Engineer: How does a binder grip a surface where greasy leucines and a valine lie among acidic side chains that prefer to stay in water? That is the problem at this largely helical site on a bacterial PhnO-related protein, and the binder is a nanobody.

The target sequence is: MQNFIVYGHCDKGIKFRPSDWTERLVNTHTTTQQSKQCVHVFNINGIKGIKVKTCLEETNLVLLNQILDFATSNNLVIKYIGRYDEKSD

The starting nanobody is: EVQLVESGGGLVKPGGSLRLSCAASGFTFSDNNMFWFRQAPGKEREFVSAISISGNTQYADSVKGRFTISRDNAKNSLYLQMNSLRAEDTAVYYCVTYVRINGRYREYWGQGTLVTVSS

Predicted structure:
Amino acid sequence: MQNFIVYGHCDKGIKFRPSDWTERLVNTHTTTQQSKQCVHVFNINGIKGIKVKTCLEETNLVLLNQILDFATSNNLVIKYIGRYDEKSD
Amino acid sequence: EVQLVESGGGLVKPGGSLRLSCAASGFTFSDNNMFWFRQAPGKEREFVSAISISGNTQYADSVKGRFTISRDNAKNSLYLQMNSLRAEDTAVYYCVTYVRINGRYREYWGQGTLVTVSS
């Protein structure tokens, strides 16, 4: 598995409407202190996203699969990190 | 078609043990993380345990040290060994996975198997 980013817009650029989707997804009932360092919420120009580090697979597998399910079910853009597109929060 | 069929539930006294099984079909079992969830009467579903494709395990705090998740990829089977059972472990236990089909992850649940812990 690679680090990846989920963006709050679809392939056509349409913004995903619930403005707090990142907080609702990351802060639901399963987030632990150990897993918090593996998931970063960000906001760039009003588009929220979640950066997911590979350590999440080892610390909170439920949250990892919930993020992937949410992202693909809502057609959100997923980018795998390996170049200048990577951002540190 | 993805199918998950749990078995091994039953009535057991506090302090007893049960072993749950989940037979999986319709997807490549060894390529998927596997999960146990449970739902007690009148409560929401809650996470119990997970096992990754590499064999790494995770447990809810309420079951750590008492429950052991395992998988047998040759038999397409997931297991949950439950020891030192308590009344609060009474629930329907579900086998759960996320399968990527046509670029989308889809969540699949078995029918559940009832575990009753009662004196």

Analyst: It has to cover the hydrocarbon while leaving the polar groups either solvated or paired. All the structures and binding effects we discuss are computed predictions, with no measurement behind them. Replacements are always in the nanobody, numbered sequentially rather than by an antibody scheme. Each mutant is compared with the parent sequence, meaning the best design up to that point.

Engineer: Take p.Tyr98Arg, in CDR3. Would you class it as affinity-enhancing, affinity-reducing or neutral?

Analyst: The starting nanobody has no reliable placement on the target, so I cannot say what its Tyr98 touches. The replacement is predicted to be affinity-reducing. The mutant cannot be placed either, which leaves the reason open.

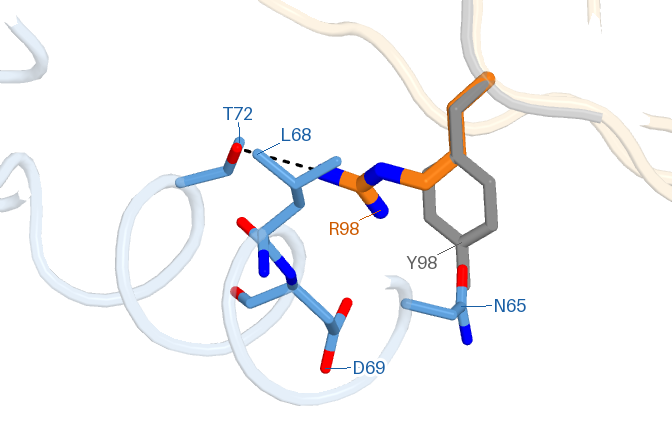
The p.Tyr98Arg replacement, with the old side chain gray, the new one orange, and target Asn65, Leu68, Asp69 and Thr72 blue. These views use one predicted model apiece and draw its polar contacts as dashes; only those that persist from model to model count as bonds in the text.

Engineer: In CDR1, p.Asn33Phe exchanges a small amide, its partners unknown, for an aromatic ring. Would a colleague be justified in expecting poorer binding?

Analyst: Yes, predicted binding is poorer. No dependable binding mode emerges to show why.

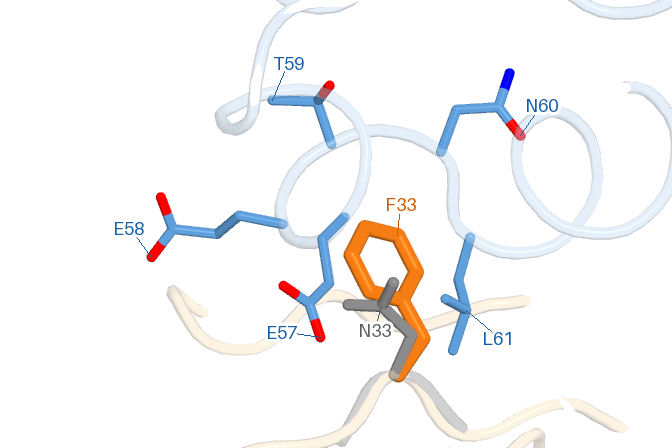
The p.Asn33Phe replacement beside target residues Glu57 through Leu61.

Engineer: Briefly, what does p.Tyr98Gln do to binding?

Analyst: It is expected to impair it. A neutral amide loses to tyrosine at this CDR3 position just as arginine does, so added charge is probably not the whole explanation. There are no trustworthy contacts to say more.

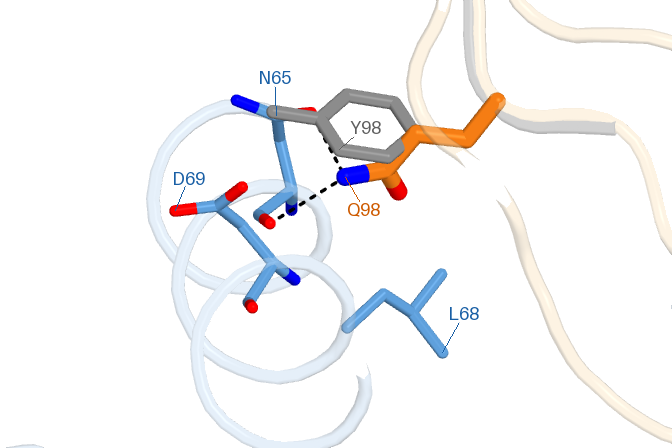
The p.Tyr98Gln replacement with target Asn65, Leu68 and Asp69.

Engineer: Does p.Phe35Tyr, which adds a hydroxyl to a CDR1 ring, strengthen or weaken the complex?

Analyst: It weakens the modelled complex. Burying an unpaired hydroxyl is generally costly, but with neither version docked convincingly, that is only a guess here.

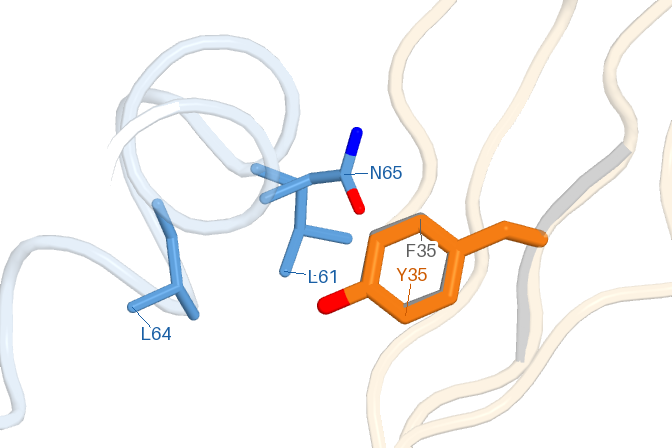
The p.Phe35Tyr replacement with target Leu61, Leu64 and Asn65.

Engineer: Then p.Tyr98Lys, a flexible amine in place of the CDR3 ring. Keep or toss?

Analyst: Toss; computed binding worsens, and the starting sequence remains the parent. The placement is still unresolved, but arginine, glutamine and lysine all lack the aromatic ring, which suggests that it matters.

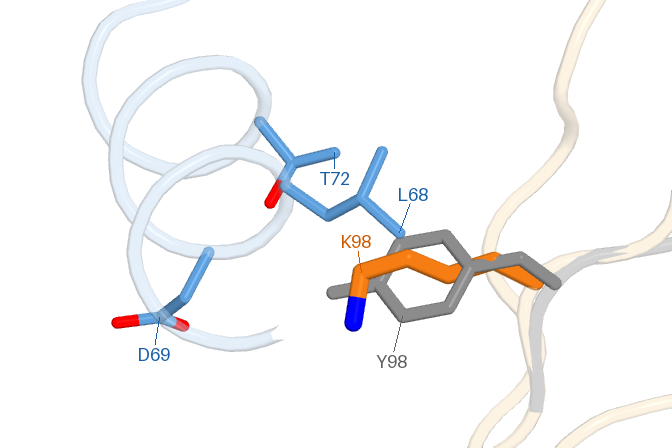
The p.Tyr98Lys replacement with target Leu68, Asp69 and Thr72.

Engineer: What is the verdict on p.Asn56Tyr, in CDR2, where the asparagine has no assignable contacts?

Analyst: Beneficial in the prediction, and this mutant becomes the parent sequence. The nanobody now takes a defined position, with its Tyr56 lying against target Glu57 and Glu58 and hydrogen bonding to the latter. Tyrosine plausibly suits glutamates because its ring can cover their methylene groups while it retains a polar tip.

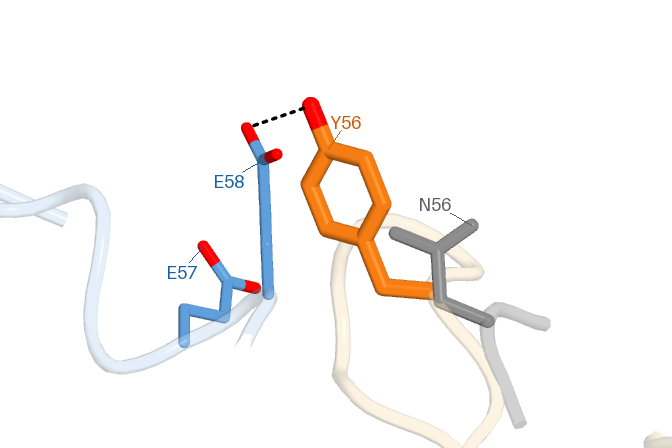
The p.Asn56Tyr replacement with target Glu57 and Glu58.

Engineer: How would you classify p.Asn33Met together with p.Gln58Ser?

Analyst: In the parent, Asn33 touches target Leu61 and hydrogen bonds to target Asn65. Gln58, in CDR2, bonds to the target backbone at Glu58 and Leu61 and rests against Asn60 and Leu61. The pair is predicted to be strongly affinity-reducing, and the defined placement disappears. Methionine lacks the amide and serine may be too short to reach the backbone, but their effects cannot be separated.

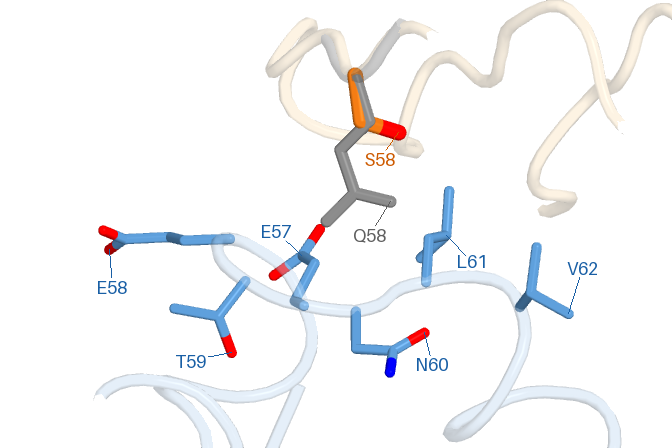
The p.Gln58Ser replacement beside target residues Glu57 through Val62.

Engineer: Suppose my colleague expects poorer binding from p.Ser52Thr with p.Arg104His. What is your opinion?

Analyst: Ser52, in CDR2, hydrogen bonds to target Glu57 and sits against it and Leu61, while Arg104, in CDR3, touches target Thr72. The prediction sides with your colleague: binding is far poorer, with no settled geometry. An extra methyl may crowd position 52, or histidine may lack arginine's reach.

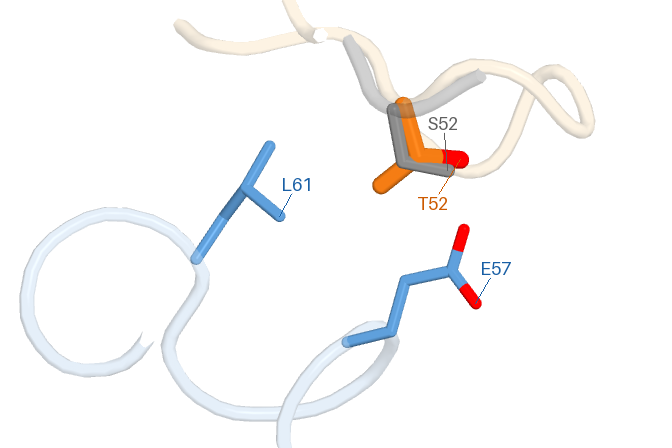
The p.Ser52Thr replacement with target Glu57 and Leu61.

Engineer: In short, how do p.Phe35Leu and p.Ser52Trp together affect binding?

Analyst: The parent's Phe35 covers target Leu61, Val62 and Asn65, and its Ser52 meets target Glu57 and Leu61. The combination severely impairs predicted binding, and the mutant has no credible docking. Leucine could leave a gap and tryptophan could demand too much room; either might be responsible.

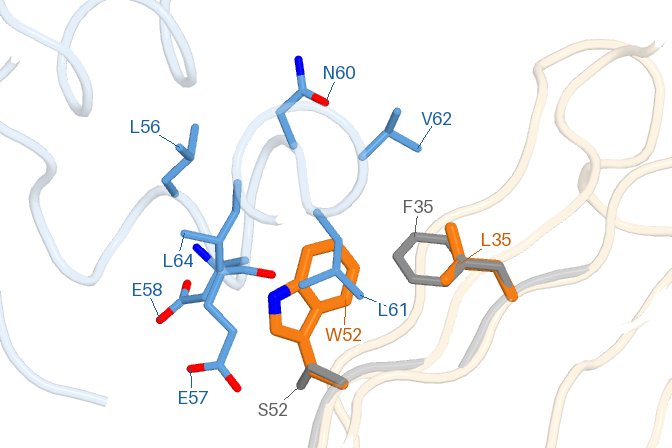
The p.Ser52Trp and p.Phe35Leu replacements with target residues including Glu57, Leu61 and Val62.

Engineer: Do p.Phe29Ile and p.Glu107Gln together make the complex stronger or weaker?

Analyst: Phe29, in CDR1, has no persistent contact with the target, and Glu107, in CDR3, lies near the similarly charged target Asp69. The modelled complex is much stronger, and both replacements enter the parent sequence. Gln107 hydrogen bonds to target Asp69, while Ile29 still has no regular partner.

The nanobody also shifts. Its Asn33 trades a hydrogen bond to target Asn65 for bonding and packing with target Glu57, and framework Phe37 reaches target Asn65. Its Phe35 leaves target Val62, and its Ser52 loses the bond to target Glu57. Turning repulsion into a hydrogen bond is an attractive explanation, but Ile29 could influence loop shape, so neither replacement gets sole credit.

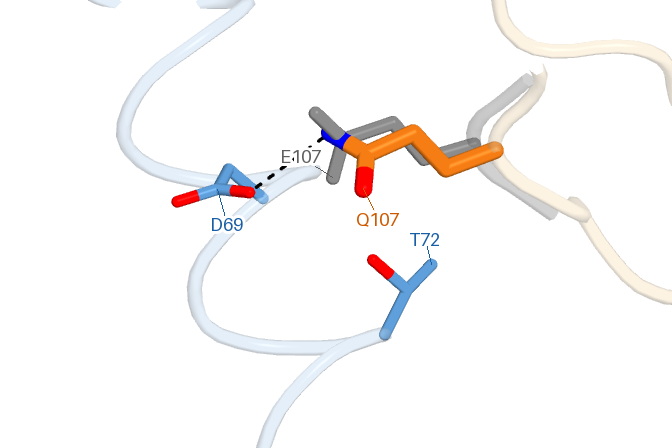
The p.Glu107Gln replacement with target Asp69 and Thr72.

Engineer: Would you keep or toss p.Tyr56Arg?

Analyst: The parent's Tyr56 now lies across target Glu58, Thr59 and Leu61 and hydrogen bonds to the backbone of Thr59. Toss; computed binding worsens sharply, and the placement becomes uncertain. A positive charge near the glutamates apparently cannot substitute for the fit of the ring.

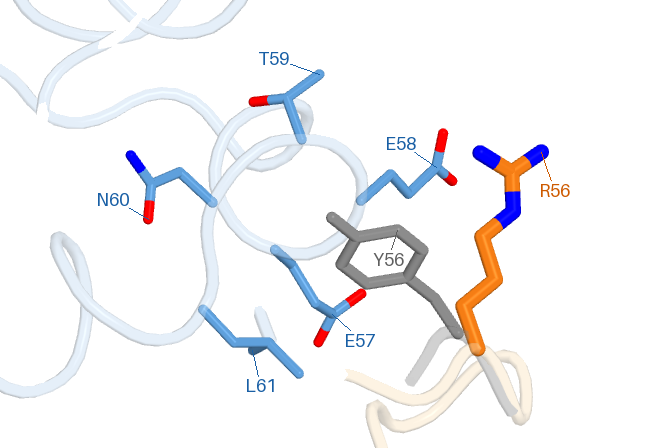
The p.Tyr56Arg replacement beside target residues Glu57 through Leu61.

Engineer: And your verdict on p.Ser54Lys, also in CDR2?

Analyst: The serine hydrogen bonds to target Glu58. The predicted effect is about neutral, so the parent keeps serine. Lysine forms a salt bridge with the same glutamate, but the cost of desolvating and ordering a long side chain may cancel the attraction.

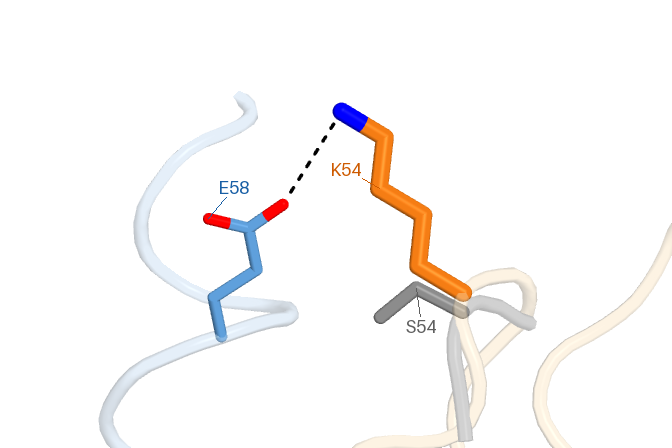
The p.Ser54Lys replacement with target Glu58.

Engineer: Is p.Ser52Asp affinity-enhancing, affinity-reducing or neutral?

Analyst: In this parent, Ser52 touches only target Leu61. The replacement is predicted to reduce affinity greatly, leaving no clear binding mode. Aspartate probably brings unwelcome bulk and charge against a leucine, with target Glu57 and Glu58 nearby.

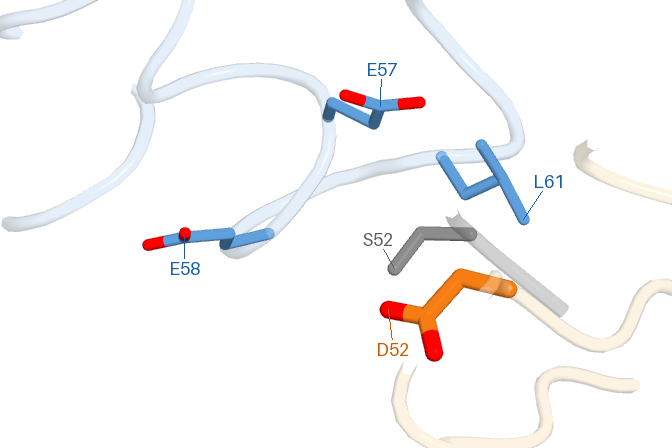
The p.Ser52Asp replacement with target Glu57, Glu58 and Leu61.

Engineer: If my colleague says that p.Tyr105Thr, in CDR3, binds more poorly, do you agree?

Analyst: The tyrosine rests against target Phe4, Leu68, Ile78 and Tyr80. No, the mutant is predicted to bind more strongly, and it becomes the parent sequence. Thr105 keeps the contact with target Ile78 and hydrogen bonds to target Tyr80, while the nanobody's Ser52 gains packing against target Glu57. The smaller residue may let the surfaces settle together better, even though it touches less.

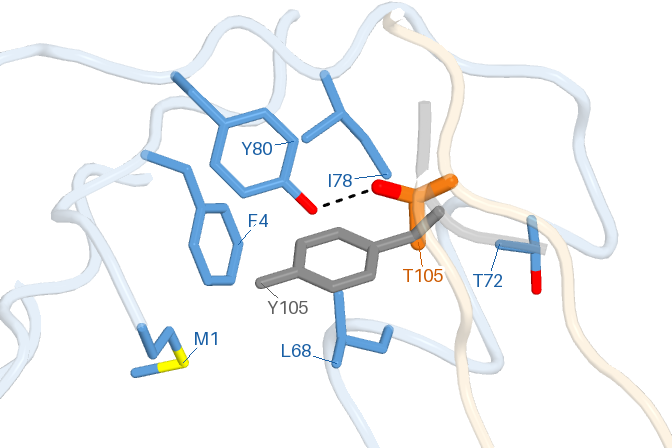
The p.Tyr105Thr replacement with target residues including Phe4, Leu68, Ile78 and Tyr80.

Engineer: Does p.Gln58Tyr tighten or loosen the complex?

Analyst: The glutamine lies against target Leu61 and hydrogen bonds to its backbone. Tyrosine loosens the modelled complex greatly, and no firm placement survives. I infer that a rigid ring cannot reproduce the amide's approach to the backbone. The earlier serine mutant, though a double, also fits a need for glutamine's shape.

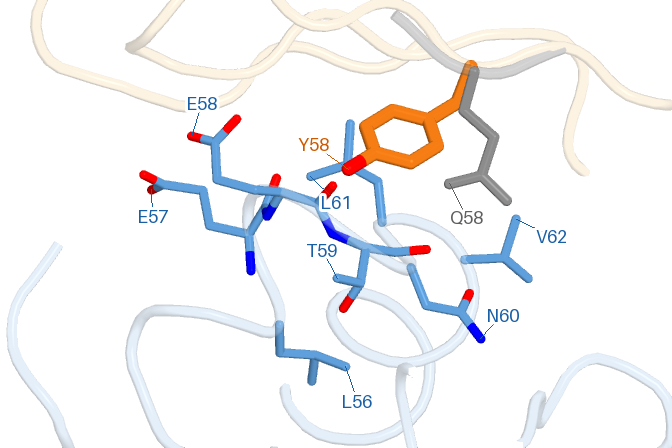
The p.Gln58Tyr replacement beside target residues Leu56 through Val62.

Engineer: Keep or toss the CDR3 pair p.Tyr98Asn and p.Arg100Thr?

Analyst: The parent's Tyr98 stretches along target Asn65, Leu68, Asp69 and Thr72, hydrogen bonding to the Asn65 side chain and the backbone of Asn65 and Asp69. Its Arg100 bonds to target Gln2 and leans on target Tyr80. Toss; predicted binding is far worse.

The new Asn98 retains just a bond to target Asn65 and contact with Leu68, and the new Thr100 bonds to target Tyr80. Elsewhere, binder Tyr56 loses target Thr59, and binder Gln107 moves its hydrogen bond to target Asn65, now merely touching Asp69. Lost ring coverage would fit the other position 98 mutants, although losing the arginine may contribute.

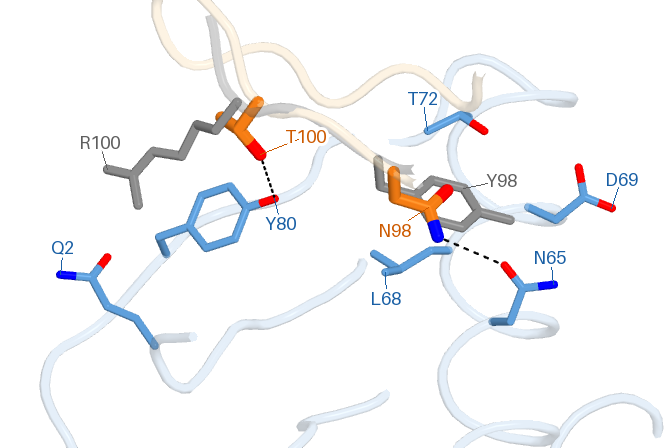
The p.Tyr98Asn and p.Arg100Thr replacements with target Gln2, Asn65, Leu68, Asp69, Thr72 and Tyr80.

Engineer: Briefly, what happens to binding with p.Asn33Tyr plus p.Ser52His?

Analyst: The asparagine touches and hydrogen bonds to target Glu57, and the serine nestles against target Glu57 and Leu61. Computed binding is badly impaired, and the new contacts cannot be assigned. Two rings may overfill the space around that glutamate, though either alone might do the damage.

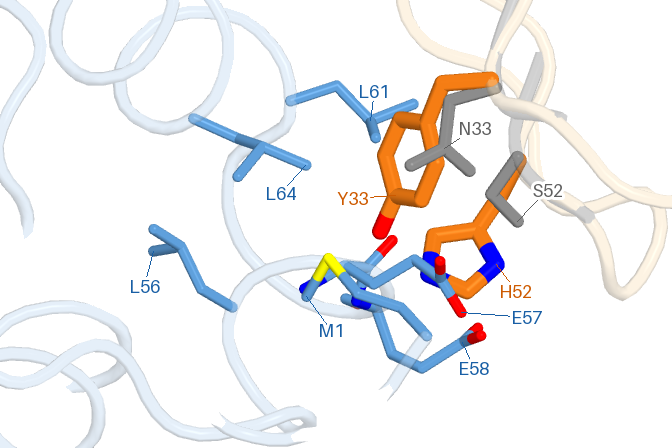
The p.Asn33Tyr and p.Ser52His replacements with target residues including Glu57, Glu58 and Leu61.

Engineer: What is the verdict on p.Ser52Leu with p.Tyr56Met?

Analyst: The serine has those same neighbours, and the tyrosine spans target Glu58, Thr59 and Leu61, with its bond to the Thr59 backbone. The pair is predicted to be highly detrimental, with no reliable docking. Leucine may be too bulky, and methionine offers neither ring nor hydroxyl, but the blame cannot be divided.

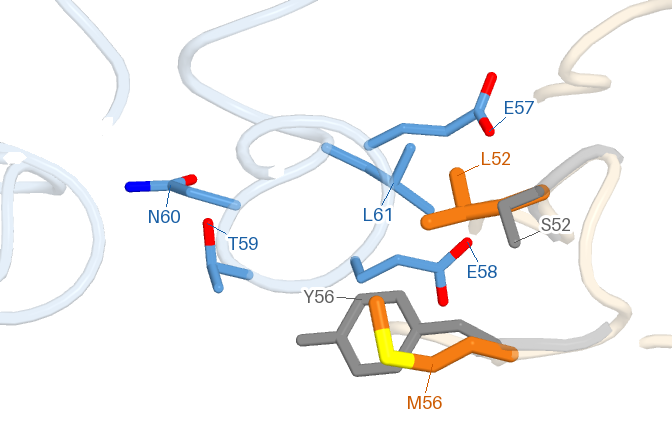
The p.Tyr56Met and p.Ser52Leu replacements beside target residues Glu57 through Leu61.

Engineer: Which design comes out best overall?

Analyst: The one carrying p.Phe29Ile, p.Asn56Tyr, p.Tyr105Thr and p.Glu107Gln. Its predicted binding is far better than the starting nanobody's, with moderate confidence in the interface.

Its sequence is: EVQLVESGGGLVKPGGSLRLSCAASGFTISDNNMFWFRQAPGKEREFVSAISISGYTQYADSVKGRFTISRDNAKNSLYLQMNSLRAEDTAVYYCVTYVRINGRTRQYWGQGTLVTVSS

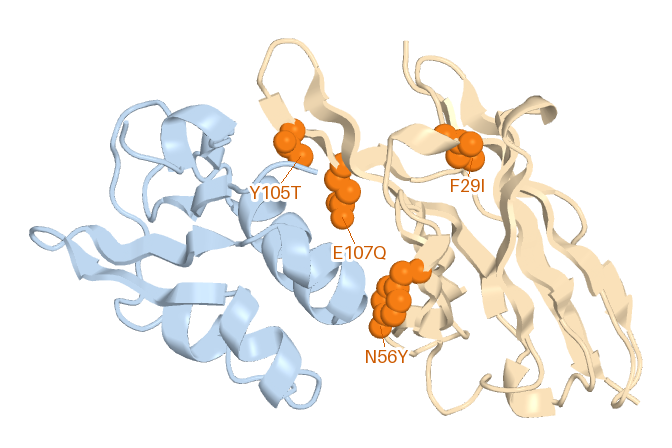
The whole final complex, with the target pale blue, the nanobody pale orange, and side chains that differ from the start as orange spheres.

Engineer: So what does this target want from a binder?

Analyst: The predictions favor aromatic residues along its helical face: binder Tyr56 over target Glu58 to Leu61, Tyr98 along target Asn65 to Thr72, and Phe35 between them, supported by framework Phe37 and Phe47. Around these they favor neutral hydrogen bonding groups, with Asn33 for target Glu57, Gln58 for the target Leu61 backbone, Thr105 for target Tyr80 and Gln107 for target Asp69, although the evidence for Gln107 is shared with Ile29.

They also favor a small serine at binder position 52, where every mutant with something larger does much worse, though only aspartate appears alone. They argue against placing acids beside the target's acids, putting rings at binder positions 33 or 58, or removing them at 56 or 98. Positive charge alone brings no predicted gain at the positions sampled, so the favored binder matches this acidic surface mainly through shape and hydrogen bonds.